The starting design is a 66-residue minibinder that lays a long opening loop and two helices against its target, a CHAP domain-containing protein from Lactococcus.

Target sequence: MISQLANQWYAYFNGSGSSGGDIKLLNDVLGKKVGTGQCYALSDYYVNSISGFHLQGLCAFNIGSDNFSAFTSHGWKVIMKPKSSDLVAGAVVNWEFGAVAGLVSKNPYGHTGVIGSVKGNNFTTYEQNVGGVQIVQKMNRTWDSSITSIAIPPQGDKK

Starting binder: QNIMIKMVDLNKYPQTPEVVKLQIKGALRSVRKFKRTGIDPEIYRFYVKQYRALRKFYRRKFGPLN

Predicted starting complex, target first:
Amino acid sequence: MISQLANQWYAYFNGSGSSGGDIKLLNDVLGKKVGTGQCYALSDYYVNSISGFHLQGLCAFNIGSDNFSAFTSHGWKVIMKPKSSDLVAGAVVNWEFGAVAGLVSKNPYGHTGVIGSVKGNNFTTYEQNVGGVQIVQKMNRTWDSSITSIAIPPQGDKK
Amino acid sequence: QNIMIKMVDLNKYPQTPEVVKLQIKGALRSVRKFKRTGIDPEIYRFYVKQYRALRKFYRRKFGPLN
């Protein structure tokens, strides 16, 4: 009975819902500085923790194209210019330069984070360096065409 | 600058013509954006270098780029 309850709680907190990633990884660092404190560092931490590789490239808006083969070689699915219906919990999400509401407009590198939950065109994220604040925060976002790509972790089909 | 400056390692993972074209498109978009805006000359130079390296890799590996 106790081990059954622990297993149920473990599954609940570690992605038994619609998440294809590992939300525990993100909750463990919520309110903390990950790596350099840049947005890219959070997504790199997440990818490395799940699949054992590091993101390459420079600008966050190019994460999908710069790392396409690395993602697919590790079982991730990359969608360039995703529609709202493509968004899923646990996916790395990447935005164009200067496009994300509440982001400092002088960030020429674009922005990146990890989707926490999805409801219609709205979704939540874990992000770092929002407004220059170098800690991991949860954010509320709405899909728009500034999203350049998403990368869905190997278990993303389990929504 | 607080960004991680790493050129994409084209030999670490399998590359297809389609994927390399996708990377070229991304690099070129970055070159055009940073040239037009003048925001960060170092980033501009980085993407010019990456763009040139990607095109050279494509020609060597797959032949002429259309």
């Amino acid at each position: 009975m106790i081990s059954q309850l622990a297993n149920q709680w473990y599954a609940y907190f570690n992605g038994s819902g619609s998440s294809g990633g590992d939300i525990k990884l993100l909750n463990d660092v919520l309110g903390k500085k990950v790596g350099t404190g840049q947005c890219y560092a959070l997504s790199d931490y997440y990818v490395n923790s799940i699949s054992g590789f590091h993101l390459q490239g420079l600008c966050a808006f190019n994460i999908g194209s710069d790392n396409f083969s690395a993602f697919t070689s590790h079982g991730w699915k990359v969608i360039m210019k995703p529609k709202s219906s493509d968004l899923v919990a646990g996916a790395v999400v990447n935005w164009e330069f200067g496009a994300v509401a509440g982001l400092v407009s002088k960030n020429p590198y674009g922005h990146t984070g990890v989707i926490g939950s999805v409801k219609g065109n709205n979704f939540t994220t874990y992000e770092q360096n929002v407004g220059g604040v170098q800690i991991v925060q949860k954010m509320n976002r709405t899909w728009d065409s500034s999203i350049t790509s998403i990368a869905i972790p190997p278990q993303g089909d389990k929504k | 600058q607080n960004i991680m400056i790493k050129m994409v390692d084209l030999n670490k993972y399998p590359q297809t013509p389609e994927v390399v074209k996708l990377q070229i498109k991304g690099a070129l978009r970055s070159v055009r954006k940073f040239k037009r805006t003048g925001i960060d000359p170092e980033i501009y130079r980085f993407y010019v270098k990456q763009y040139r390296a990607l095109r050279k890799f494509y020609r060597r590996k797959f032949g002429p780029l259309n």

The binder's opening loop runs past target Tyr40, Gly57 and His74. Its first helix reaches from target Phe68 to Glu96 and Phe97, while its second covers target Leu58 and Cys59. All structures and changes in binding described here are computed, not measured.

What happens on changing binder glutamine 1 to methionine and asparagine 2 to aspartate, which only graze target Tyr109 and Thr36, respectively? The design is predicted to bind more tightly and becomes the parent sequence, the base for further mutations. Met1 brushes target Gln38 and Asp2 finds no lasting partner, so the contacts leave the gain unexplained.

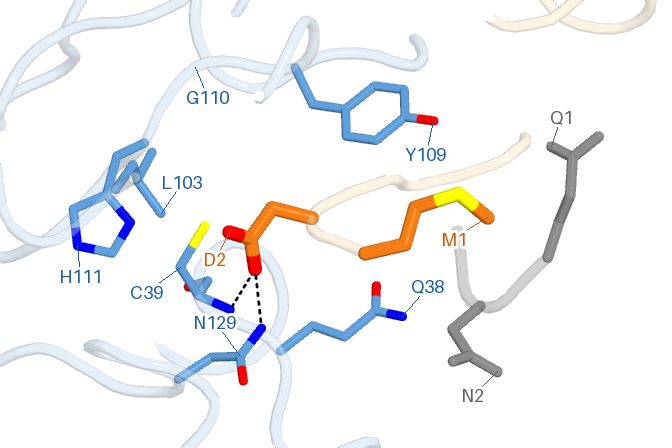
Glutamine 1 to methionine and asparagine 2 to aspartate near target Gln38 and Tyr109, with old side chains gray, new ones orange and target residues blue. Only one of the repeated predictions is pictured each time, with dashes for its possible hydrogen bonds; the text goes by what most predictions agree on, which may be fewer bonds.

Binder Gln23 skims target Ser65 and Asp66, and binder Gln50 hydrogen-bonds to that same aspartate. What about glutamine 23 to leucine with glutamine 50 to glutamate? Predicted affinity decreases. The complex cannot be modelled reliably, but glutamate may be repelled by the negative Asp66.

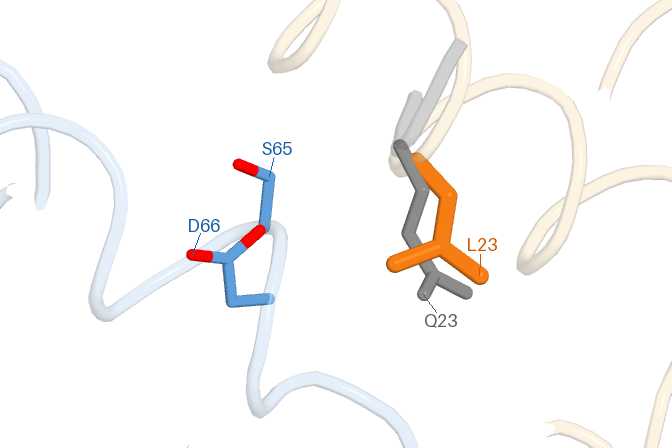
Glutamine 23 to leucine beside target Ser65 and Asp66.

How does glutamine 23 to asparagine fare with serine 30 to phenylalanine, where the serine hydrogen-bonds to target Asn62? This is a far poorer predicted binder, with no dependable placement. A bulky ring may not fit where the first helix approaches the target.

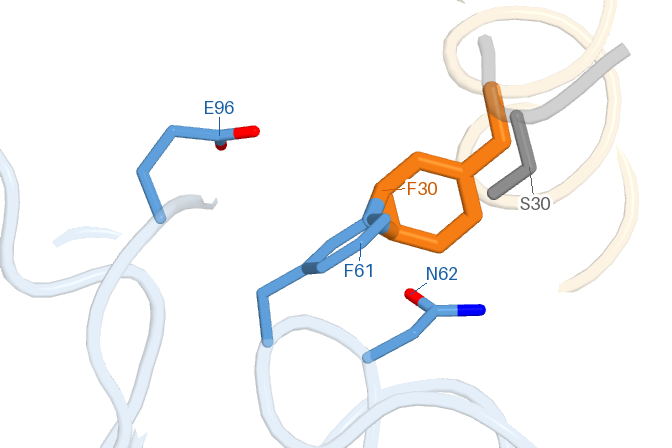
Serine 30 to phenylalanine near target Phe61, Asn62 and Glu96.

Binder Gly26 lies just within reach of target Asn62. Binder Tyr47 rests against target Leu58 and Cys59, hydrogen-bonding to the Cys59 backbone and to Asn62. What follows from glycine 26 to arginine and tyrosine 47 to arginine? The pair is predicted to diminish binding greatly. The arrangement becomes uncertain; long, charged side chains probably suit neither glycine's small space nor tyrosine's partly hydrophobic seat.

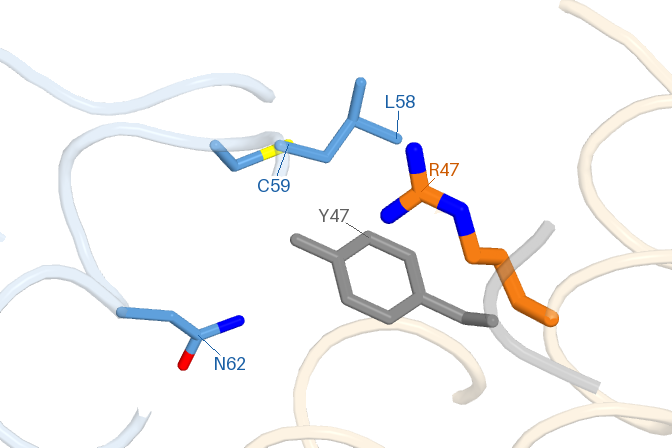
Tyrosine 47 to arginine by target Leu58, Cys59 and Asn62.

Binder Ile3 lightly touches target Gln38, and binder Lys6 forms a backbone-to-backbone hydrogen bond with target Gly57. What if isoleucine 3 to alanine and lysine 6 to asparagine join glutamine 23 to tyrosine? The design is predicted to bind much more weakly. Without a trustworthy model, no single mutation can be blamed.

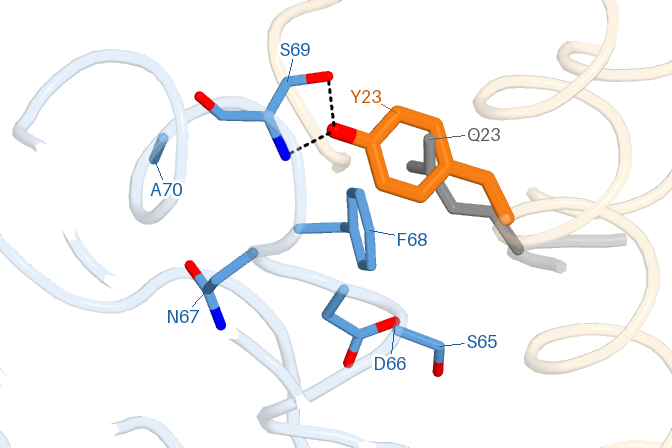
Glutamine 23 to tyrosine near target Ser65, Asp66 and Phe68.

And isoleucine 3 to phenylalanine, isoleucine 5 to glutamine and glutamine 50 to tyrosine, given that binder Ile5 leans on target Leu58? The combination is predicted to be harmful. Phe3 meets target Tyr40, but Gln5 has no stable contact and Tyr50 loses the hydrogen bond to target Asp66, a plausible cost.

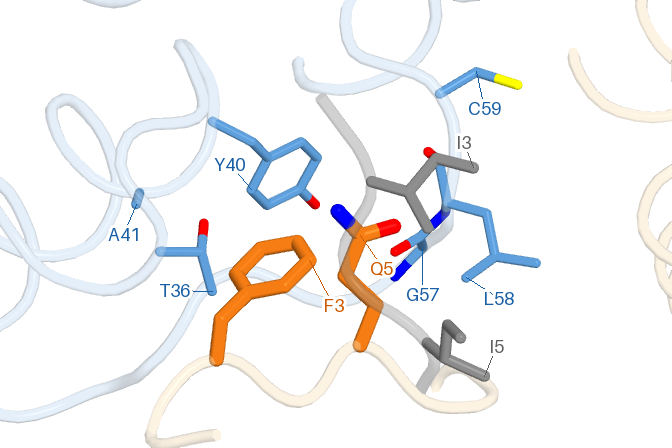
Isoleucine 3 to phenylalanine and isoleucine 5 to glutamine near target Tyr40 and Leu58.

Binder Arg29 forms a salt bridge with target Glu96. What comes of arginine 29 to leucine together with lysine 6 to alanine? Predicted affinity decreases. Ala6 keeps the backbone bond to target Gly57, while Leu29 makes no lasting contact, pointing to the lost charge pair as the likelier cause.

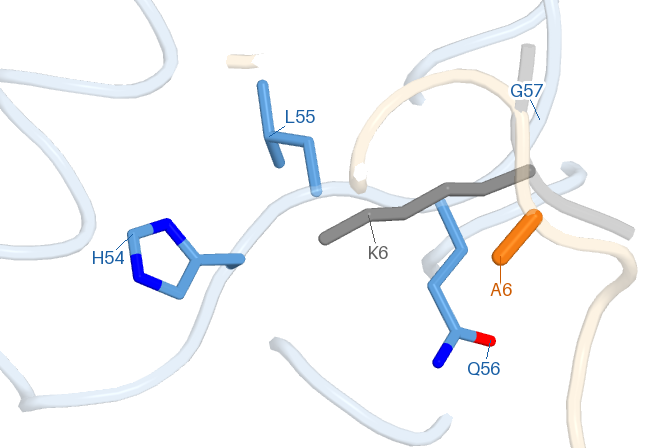
Lysine 6 to alanine beside target Gln56 and Gly57.

Binder Met7 grazes target Gln56, whereas binder Tyr13 nestles among target Ser69, Ala70, Ser73 and His74. How do methionine 7 to alanine and tyrosine 13 to lysine perform? They are predicted to be very harmful. No clear binding arrangement emerges, perhaps because lysine cannot replace a flat ring against this target helix.

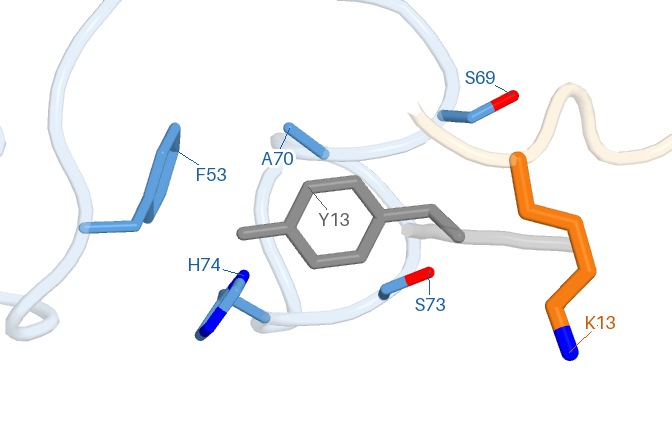
Tyrosine 13 to lysine near target Ser69, Ala70, Ser73 and His74.

What if tyrosine 13 to lysine comes instead with methionine 1 to leucine, at the light contact with target Gln38? This too is a far poorer predicted binder of uncertain placement. The shared mutation suggests that Tyr13 is an anchor, though neither round isolates it.

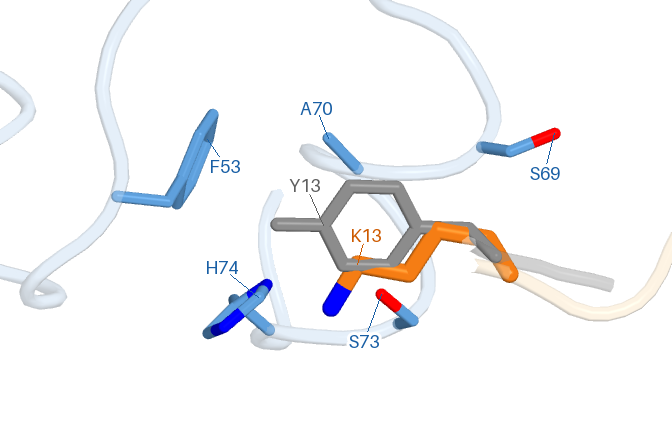
Tyrosine 13 to lysine beside target Phe53, Ser73 and His74.

Binder Asp2 and Ile3 make little contact, while binder Asp9 has a backbone hydrogen bond with target Gln56. Where do aspartate 2 to glutamate, isoleucine 3 to glutamine and aspartate 9 to asparagine lead? The design is predicted to bind more weakly. Glu2 reaches target Thr36, Gln3 lacks a partner and Asn9 keeps the bond. Binder Tyr47 loses its bond to target Asn62, but other bonds form, leaving the cause unclear.

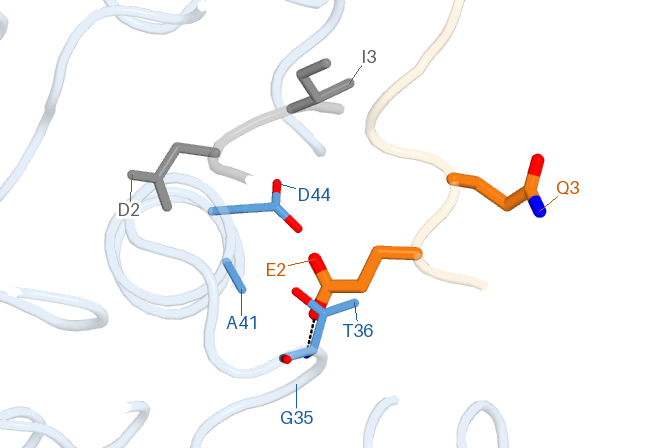
Aspartate 2 to glutamate and isoleucine 3 to glutamine near target Thr36 and Ala41.

Binder Gln15 hydrogen-bonds to target Ser69. What is the effect of glutamine 15 to serine, aspartate 2 to proline and lysine 6 to proline? The set is predicted to diminish binding. Ser15 retains its bond and Pro2 stays unengaged, but Pro6 loses the link to target Gly57. Proline lacks a backbone amide hydrogen, which may explain this.

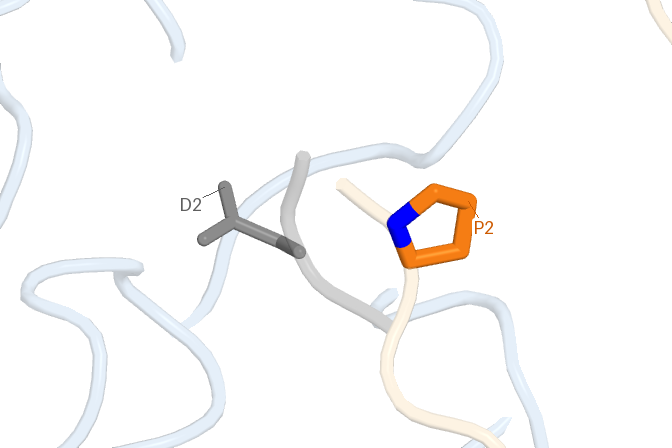
Aspartate 2 to proline, with no target residue close enough to draw.

Binder Lys33 pairs with target Glu96 and lies against target Phe97, while binder Ile39 contacts target Pro108. What do isoleucine 3 to glutamate, lysine 33 to arginine and isoleucine 39 to leucine do? They give a poorer predicted binder. Although the latter two mutations are conservative, the model is too uncertain to reveal a cause.

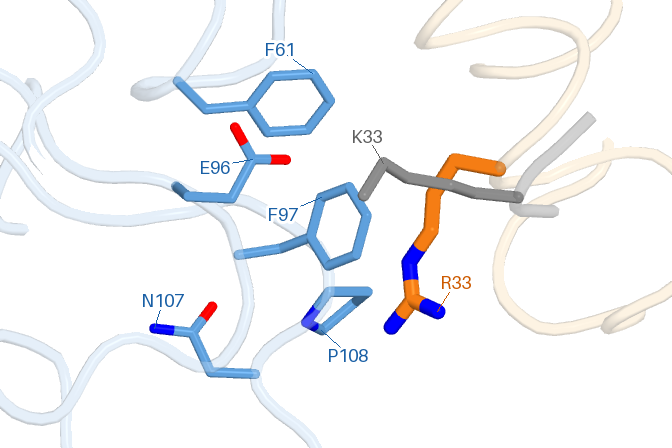
Lysine 33 to arginine near target Glu96, Phe97 and Pro108.

What about isoleucine 5 to glutamine, arginine 29 to lysine and lysine 33 to tyrosine, altering a contact with target Leu58 and the salt bridges to target Glu96? Predicted affinity increases greatly, and this becomes the parent sequence. Gln5 brushes target Gly57, Lys29 preserves its salt bridge, and Tyr33 gives up the charge pairing but lies against target Phe97. Ring-to-ring contact beside a retained salt bridge may suit this patch, though the credit cannot be divided.

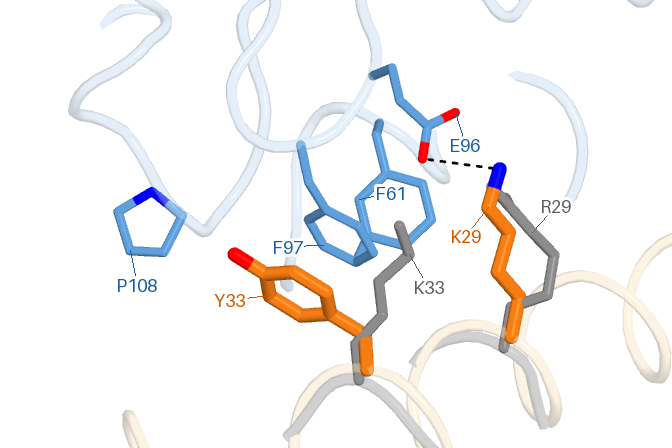
Lysine 33 to tyrosine and arginine 29 to lysine by target Glu96 and Phe97.

Binder Ile3 now touches target Thr36 and Ala41, binder Ile39 still meets target Pro108, and binder Asp40 hydrogen-bonds to target Tyr109. How do isoleucine 3 to tyrosine, isoleucine 39 to methionine and aspartate 40 to histidine fare? The design is predicted to bind far more weakly. Tyr3 reaches target Gln38, Tyr40 and Asp44, Met39 shifts to Phe97, and His40 meets Pro108. Both the hydrogen bond and binder Phe34's contact with target Tyr109 disappear, which may outweigh those additions.

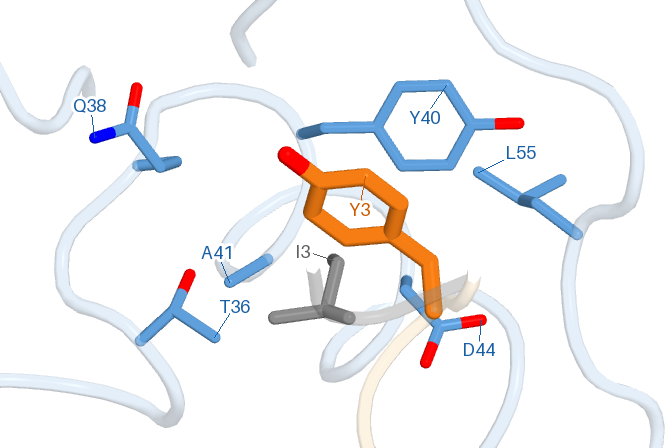
Isoleucine 3 to tyrosine near target Gln38, Tyr40 and Asp44.

Binder Met4 sits against target Tyr40 and Leu55. What results from methionine 4 to phenylalanine with glutamine 15 to asparagine, at the bond to target Ser69? The pair is predicted to be very harmful. Yet Asn15 keeps that bond and Phe4 adds target Asp44 and His54 to its neighbors, so the contacts do not explain the drop.

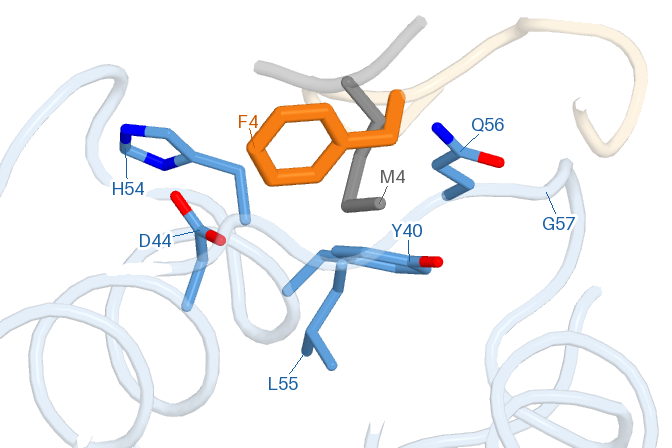
Methionine 4 to phenylalanine near target Tyr40, Asp44, His54 and Leu55.

Binder Gln23 still skims target Ser65 and Asp66, and binder Ser30 still bonds to target Asn62. What about glutamine 23 to methionine with serine 30 to glycine? They are predicted to boost binding and are kept. Met23 settles against Asp66, Gly30 grazes target Phe61, and binder Gly26 gains a backbone hydrogen bond with Asn62. A flexible chain at 23 and less bulk at 30 may let the helix sit more snugly.

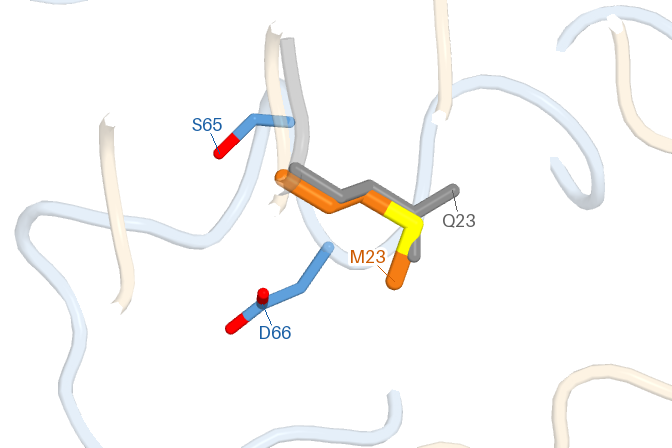
Glutamine 23 to methionine beside target Ser65 and Asp66.

That design is the best overall, a far better predicted binder than the start, with a confidently modelled interface. Its new residues are Met1, Asp2, Gln5, Met23, Lys29, Gly30 and Tyr33.

Final binder: MDIMQKMVDLNKYPQTPEVVKLMIKGALKGVRYFKRTGIDPEIYRFYVKQYRALRKFYRRKFGPLN

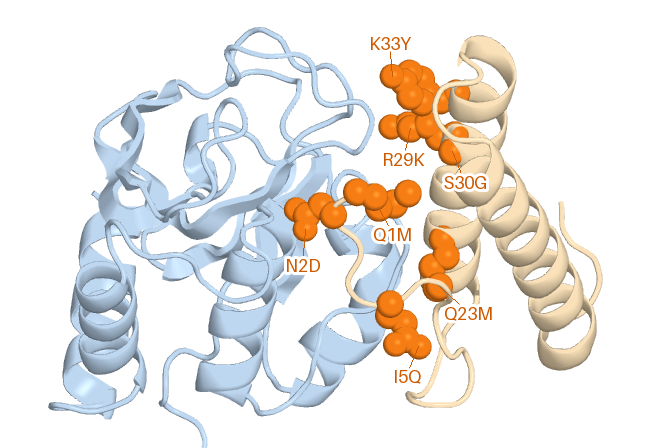
The final complex, with the target pale blue, the binder pale orange and changed side chains as orange spheres.

Because mutations always came in groups, lessons about single positions are inferences. The predictions favor binder tyrosines at 13 against the target's Ser69 to His74 stretch, at 33 against target Phe97, and at 47 over target Leu58 and Cys59. They favor a positive charge at 29 for target Glu96, and hydrogen bonds from binder Asp40 to target Tyr109 and binder Gln50 to target Asp66. Flexible methionines suit 4 and 23, glycines suit 26 and 30, and the opening loop should stay free to bond with target Gly57. They disfavor proline at 6, bulk at 26 or 30, positive residues replacing Tyr13 or Tyr47, an acid at 50, and larger rings at 3 or 4, even when these touch more of the target.